A nanobody against bacterial peptide deformylase

The target was bacterial peptide deformylase: MSKLALSIYGDKVLREKGEEVDDFGEKIRYFFDNMVETMIVEGGVGLAAPQVGVSRRIAVVNPEPENEKTLIRMANPRIIATSDETETMEEGCLSIPGIRGDVIRSRAIEVLYQDEEGKEYKLEAEGLLARIIQHEIDHLNGVLFIDHLSTAKKLLIKPKLRKLREGR

The starting nanobody was: QVQLVESGGGLVRTGGSLRLSCAASGSISRSYTTKWYRQAPGLQREWIATIAANGKPYYASSVEGRFTGSRENEETVYLYLNNLEPEDTAVYYCEVVVPPWGFRYWGQGTQVTVSS

In silico complex, binder last:
């Protein structure tokens, strides 16, 4: 297994919609393993395939980084229900270093997904886990957390975003 | 606010060993990740090791087998540099990555110089 290179803000892949996975097998299992190692080595709690240059509907999440049992491998994740209740919390992103901001998201979700073998699951998530999953599914749709920021905050971060894009 | 202090650098002969430390203080979770980098004069900063939140170490191929990382406690991580060569001469930096959103904090670096 090896660490994959991260896509950084400005890379076109971060704005693409990921393709569905239907080719489960050794290559997909290996890619999931590389995604997990990359998330761990970079110190994240979530990672989506576009963040490593791959336009596929694949994500890995772990709300408790020290606990291997809370790691979830997700192919083709799809939110099927959201709570009316929302929560505002500060977010950041491995692909947008140095930028933070408040994002409103549903407090609870139900998500359908497949594991690395293609086995189907339904997960009821709330709190931090729900937020991480919503954040990663956004990546699969070419949506970044900065898209959810207030107009004022978007204006404030524009110079930093320009620097990130130009440094590519 | 997180503050990081690297220490343990110095001058050593080829084949020698050093122990670097990265001490983190401030309001941080013990589940954070520590990454080690080095930067030789005129070169870009190179990732060399990660000590994950669970204490597991990961290494770049350039140092695997010679360098060993470990977590001492919630505040301190060590990087043991063995069988040093002149090419290992660099400023060594630690970076702490704090969950959940990967906020990064850097130390000021410690110089390692390997003489012939």
């Amino acid at each position: 297994m090896s660490k994959l290179a991260l896509s950084i803000y400005g890379d076109k892949v971060l704005r693409e919609k990921g393709e569905e996975v239907d080719d489960f097998g050794e290559k997909i299992r290996y890619f999931f393993d590389n995604m997990v190692e990359t998330m761990i080595v970079e110190g994240g709690v979530g990672l989506a395939a576009p963040q490593v240059g791959v336009s596929r509907r694949i994500a890995v999440v772990n709300p408790e980084p020290e606990n291997e049992k809370t790691l979830i491998r997700m192919a083709n994740p799809r939110i099927i229900a959201t709570s009316d209740e929302t929560e505002t919390m500060e977010e950041g992103c491995l692909s947008i270093p140095g930028i933070r901001g408040d994002v409103i998201r549903s407090r609870a979700i139900e998500v359908l997904y497949q594991d690395e073998e293609g086995k189907e699951y339904k997960l009821e998530a709330e709190g931090l886990l729900a937020r991480i999953i919503q954040h990663e599914i956004d990546h699969l749709n070419g949506v970044l957390f900065i898209d959810h920021l207030s107009t004022a905050k978007k204006l404030l971060i524009k110079p930093k975003l320009r620097k990130l894009r130009e440094g590519r | 606010q997180v503050q990081l202090v690297e220490s343990g650098g110095g001058l050593v002969r080829t084949g020698g060993s050093l122990r670097l430390s990265c001490a983190a203080s401030g309001s941080i979770s013990r589940s954070y990740t520590t990454k080690w980098y080095r930067q030789a004069p005129g070169l870009q900063r190179e990732w060399i090791a990660t000590i994950a939140a669970n204490g597991k170490p990961y290494y770049a191929s350039s140092v695997e087998g010679r360098f060993t990382g470990s977590r001492e406690n919630e505040e301190t991580v060590y990087l043991y540099l063995n069988n040093l060569e002149p090419e290992d001469t660099a400023v060594y930096y630690c970076e702490v990555v704090v969950p959940p959103w990967g906020f990064r904090y850097w130390g000021q670096g410690t110089q390692v110089t390997v003489s012939s």

All structures and binding changes described here were predicted by a computer model, and none was measured.

Once N54S+G102A was introduced, the predicted interaction with the target strengthened greatly. In CDR2, S54 lay against target E66 as the asparagine had, while binder K56 lost its salt bridge to target E68. In CDR3, G102 had made no steady contact, whereas A102 reached target L94. The added methyl may have supplied hydrophobic contact or stiffened the loop, but neither swap was tested alone. This mutant became the parent sequence.

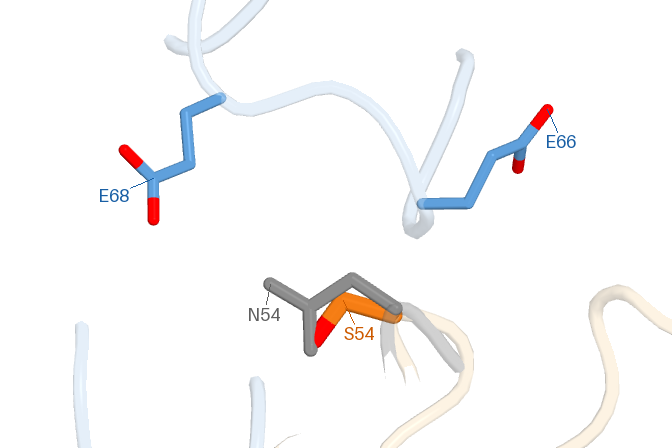
N54S beside target E66 and E68, with the old side chain in gray, the new one in orange and target residues in blue. The close-ups each come from a single predicted structure, whose polar contacts are dashed; the text goes by what most predictions agree on, which may be fewer bonds.

As a result of S31K+Y58K+P99L, predicted affinity fell sharply. In CDR2, Y58 had rested on target E37, I40 and V41; lysine formed a salt bridge with E37 but let go of I40. K31 in CDR1 had no steady partner, and L99 in CDR3 kept the proline's contact with target P65. Binder A53 came away from target P65 and E66, and binder S54 traded its packing on E66 for hydrogen bonds. The new polar contacts may not have repaid the lost packing, and the parent sequence was kept.

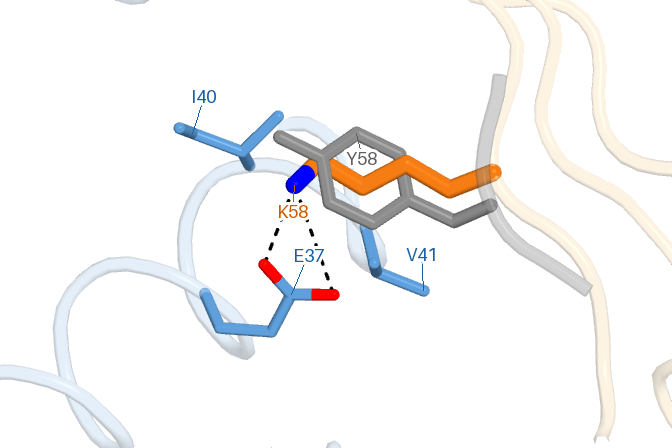
Y58K beside target E37, I40 and V41.

W101H was predicted to be unfavorable for binding. This CDR3 tryptophan had hydrogen-bonded to the backbone of target E90 and lain against E91, G92, R131, I132 and H135. Histidine preserved the hydrogen bond but packed only against E90, which suggested that the broad indole surface mattered beyond its ability to donate a bond. W101 stayed.

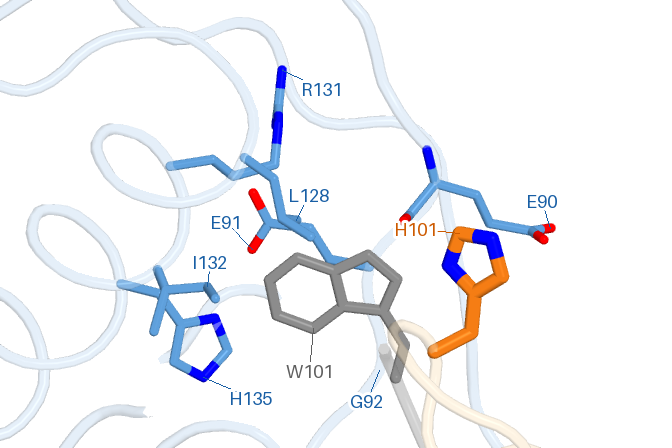
W101H among target E90, E91, G92, L128, R131, I132 and H135.

The pair T50I+P99L fell far short of the parent sequence in predicted binding. In CDR2, I50 still touched target V41 but lacked the threonine's hydrogen bond to its backbone. L99 added target G43 and G44 to its contact with P65, while binder T33 lost G43 and framework W47 lost target K3 and V41. The bulkier side chains may have pushed their neighbors off the target. Neither swap was kept.

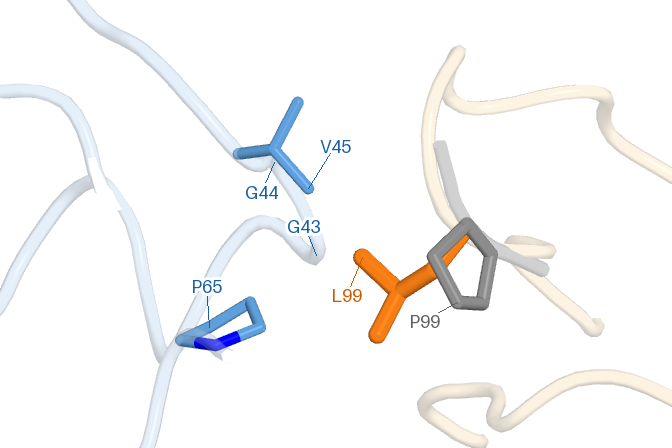
P99L beside target G43, G44, V45 and P65.

After Y58F+V97I, modelled binding deteriorated. F58 still met target E37, I40 and V41, and I97 in CDR3 met target G43 as the valine had, so the contacts did not explain the loss. Either the missing hydroxyl or the extra bulk could have been responsible, and the parent sequence stood.

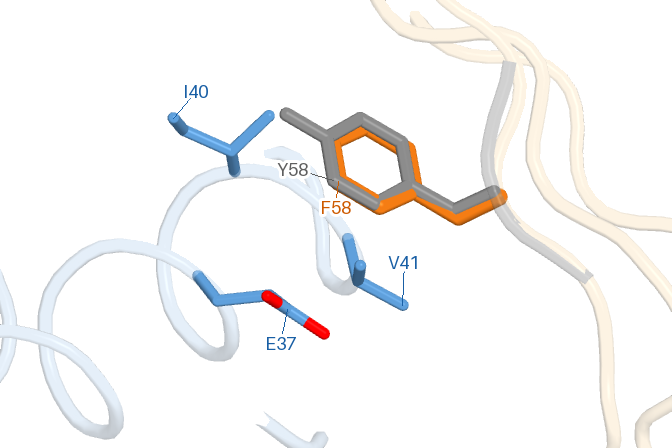
Y58F beside target E37, I40 and V41.

With S31L, the complex was expected to form about as readily as before. The CDR1 serine had only grazed target P65 and E66, and leucine merely brushed E66. Binder R30 gained a hydrogen bond to the backbone of target P63, with no evident benefit. Position 31 appeared peripheral, and the swap was not adopted.

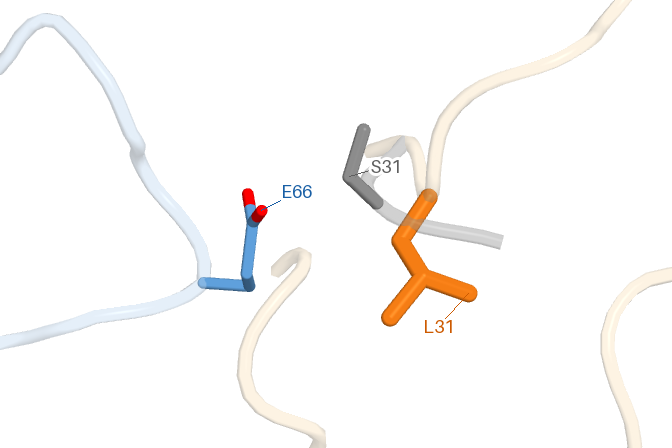
S31L beside target E66.

Once Y58E was introduced, the predicted interaction weakened greatly. The model could no longer place the binder reliably, so the new contacts were unknown. The swap removed an aromatic ring from hydrophobic target I40 and V41 and would have put a negative charge near target E37, both plausible penalties. Y58 was retained.

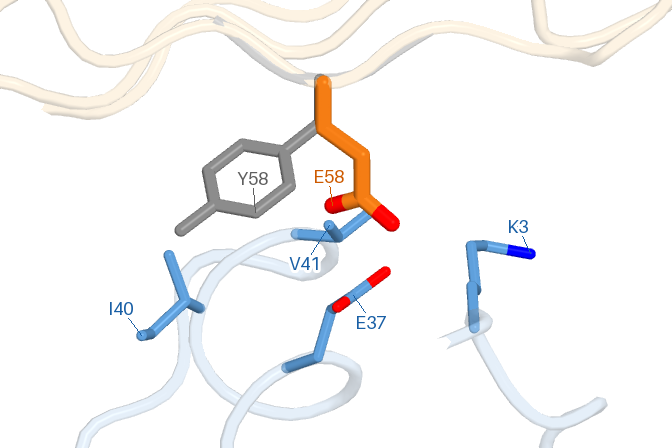
Y58E, laid onto the parent sequence's pose, beside target K3, E37, I40 and V41.

As a result of F103R, predicted affinity increased. The CDR3 phenylalanine had lain against target E90 and R100. Arginine formed a salt bridge with E90 and still packed against R100, despite their like charges. Binder W101 gained a backbone hydrogen bond to target R100 and binder S31 settled against target E66, while binder A102 loosened from target L94. The salt bridge and these adjustments probably outweighed any repulsion. This mutant became the parent sequence.

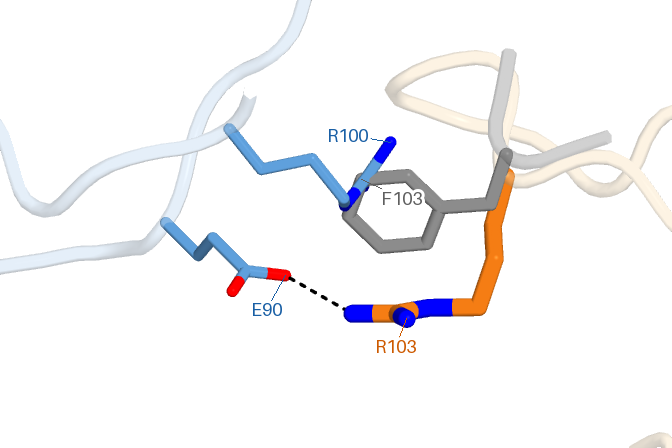
F103R beside target E90 and R100.

The pair R30W+Y58E underperformed the new parent sequence by a wide margin in the predictions. In CDR1, R30 had only skimmed target P63, P65 and L128, and the mutant's placement was too uncertain to show what tryptophan did there. Y58E had been damaging alone and could have accounted for the result. Both swaps were dropped.

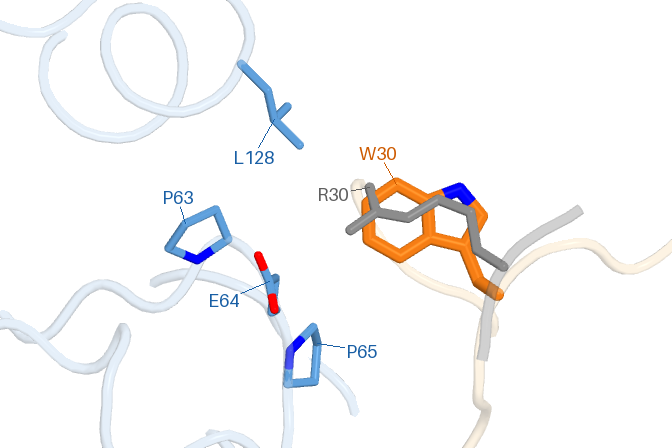
R30W beside target P63, E64, P65 and L128.

Predicted binding after K56H+Y58D+R103Q deteriorated severely, and no dependable arrangement of the complex emerged. In CDR2, K56 had been in only marginal contact with target E68. The other swaps seemed likelier causes, since aspartate again replaced the ring near target E37 with an acid, and glutamine removed the charge that had paired with target E90. The parent sequence was unchanged.

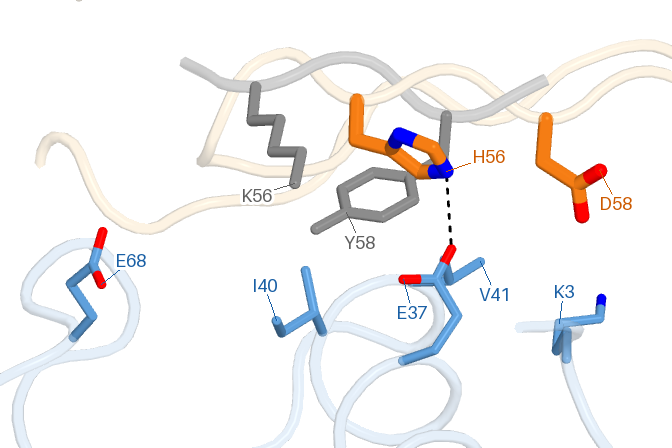
Y58D and K56H beside target K3, E37, I40, V41 and E68.

With A52F, the complex was expected to form far less readily. This CDR2 alanine had lightly touched target I40, and with phenylalanine the model found no convincing way to seat the binder. A light contact evidently did not mean spare room: the ring may have collided with the target or distorted its own loop. A52 stayed.

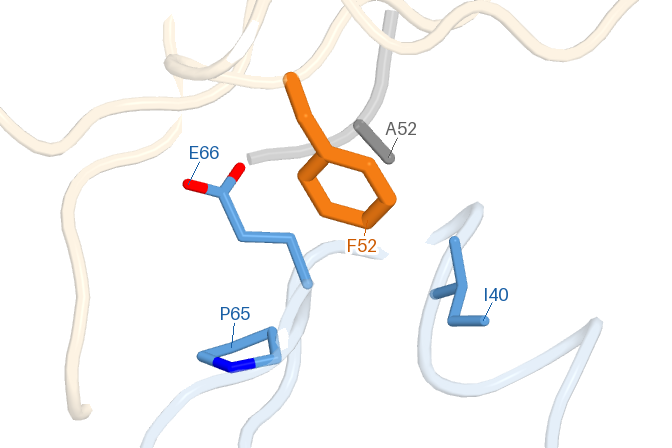
A52F beside target I40, P65 and E66.

Once K35Y+T50M+A102Q was introduced, the computed interaction weakened greatly, leaving no trustworthy structure to inspect. Tyrosine could not reproduce the salt bridge from K35 in CDR1 to target E42. Methionine put a longer side chain where T50 had met target V41, and glutamine enlarged a residue that had just reached target L94 and R100. Lost charge pairing and crowding were both possible causes, and the mutant was discarded.

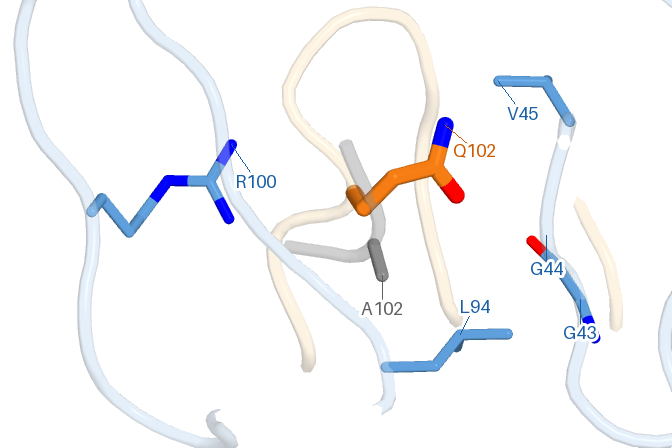
A102Q, laid onto the parent sequence's pose, beside target G43, G44, V45, L94 and R100.

Following R30V, predicted affinity held roughly level. The arginine's faint contacts with target P63, P65 and L128 disappeared, and valine made no lasting ones of its own. Like its neighbor at 31, this position seemed to contribute little, and the parent sequence was kept.

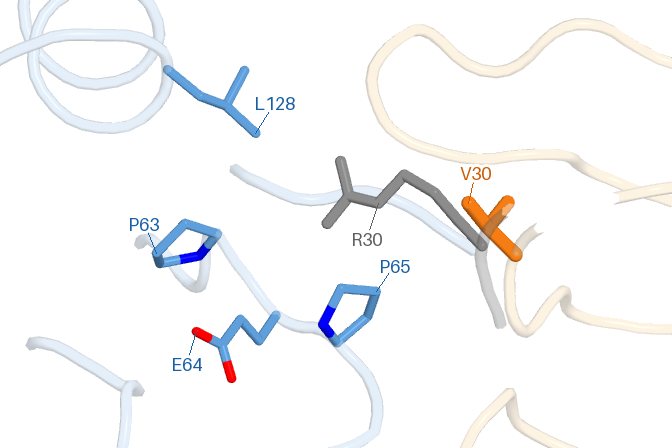
R30V beside target P63, E64, P65 and L128.

P99I+W101N was predicted to be highly unfavorable for binding. I99 still met target P65, but N101 kept only the backbone hydrogen bond to target R100, losing the bond to E90 and all of the tryptophan's packing. Binder S31, A53 and P100 also lost contact with target E66, P65 and V45, respectively. The result agreed with W101H in pointing to a need for the large ring, although P99I may have added to the damage. Neither swap was carried forward.

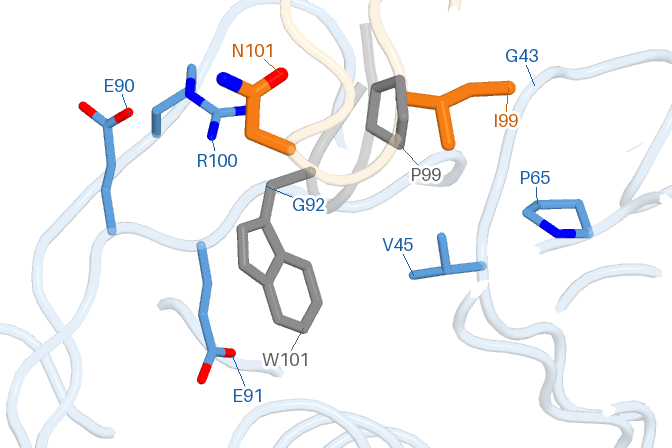
W101N and P99I among target G43, V45, P65, E90, E91, G92 and R100.

The set T50A+G55D+R104S outperformed the parent sequence in predicted binding. A50 stayed against target V41 without the threonine's hydrogen bond, which suggested that the bond was dispensable. Position 55 in CDR2 had no steady target contact before or after, and S104 in CDR3 gave up the arginine's slight contacts with target E42 and L94. Binder W101 extended its packing to target L128. These changes did not clearly explain the gain or single out one swap, and all three were kept.

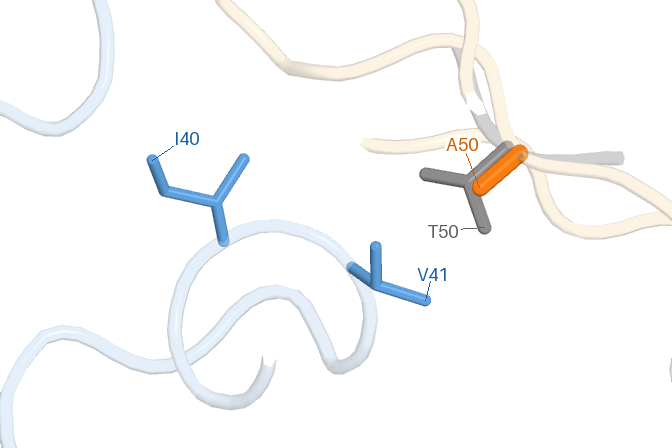
T50A beside target I40 and V41.

The best design overall carried T50A+N54S+G55D+G102A+F103R+R104S, had a confidently modelled interface, and was predicted to bind far better than the starting nanobody: QVQLVESGGGLVRTGGSLRLSCAASGSISRSYTTKWYRQAPGLQREWIAAIAASDKPYYASSVEGRFTGSRENEETVYLYLNNLEPEDTAVYYCEVVVPPWARSYWGQGTQVTVSS

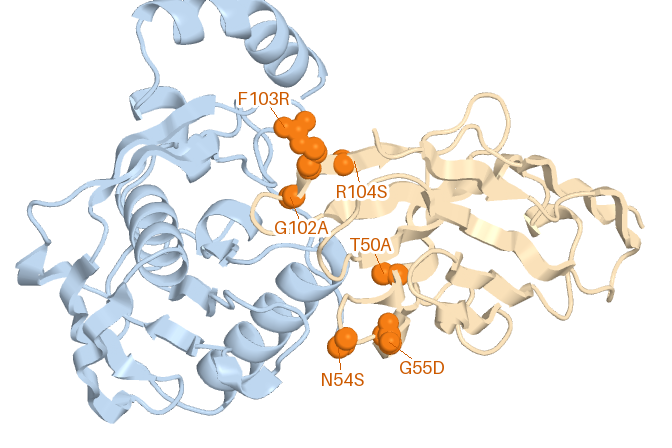
The final complex, with the target in pale blue, the binder in pale orange and the side chains that differ from the start as orange spheres.

The predictions favored a binder with two aromatic anchors: W101 spanning target E90 to G92 and the helix from L128 to H135, and Y58 lying on the helix at target E37, I40 and V41. They favored arginine at 103, opposite target E90, and the best design retained K35 opposite target E42, although that lysine was never swapped alone. Around these, framework W47 covered target K3 and V41, compact T33 and V97 met target G43, and P99 and P100 fitted against target P65, V45 and L128. Small side chains at binder positions 50, 52, 54 and 102 went with the best results, while swaps at 30 and 31 alone made little difference.

The clearest things to avoid, judging by single swaps, were a smaller ring at 101, an acid at 58 and a bulky ring at 52. Larger residues at 50, 97 and 99 also accompanied weaker predicted binding, but only ever in combination with other swaps.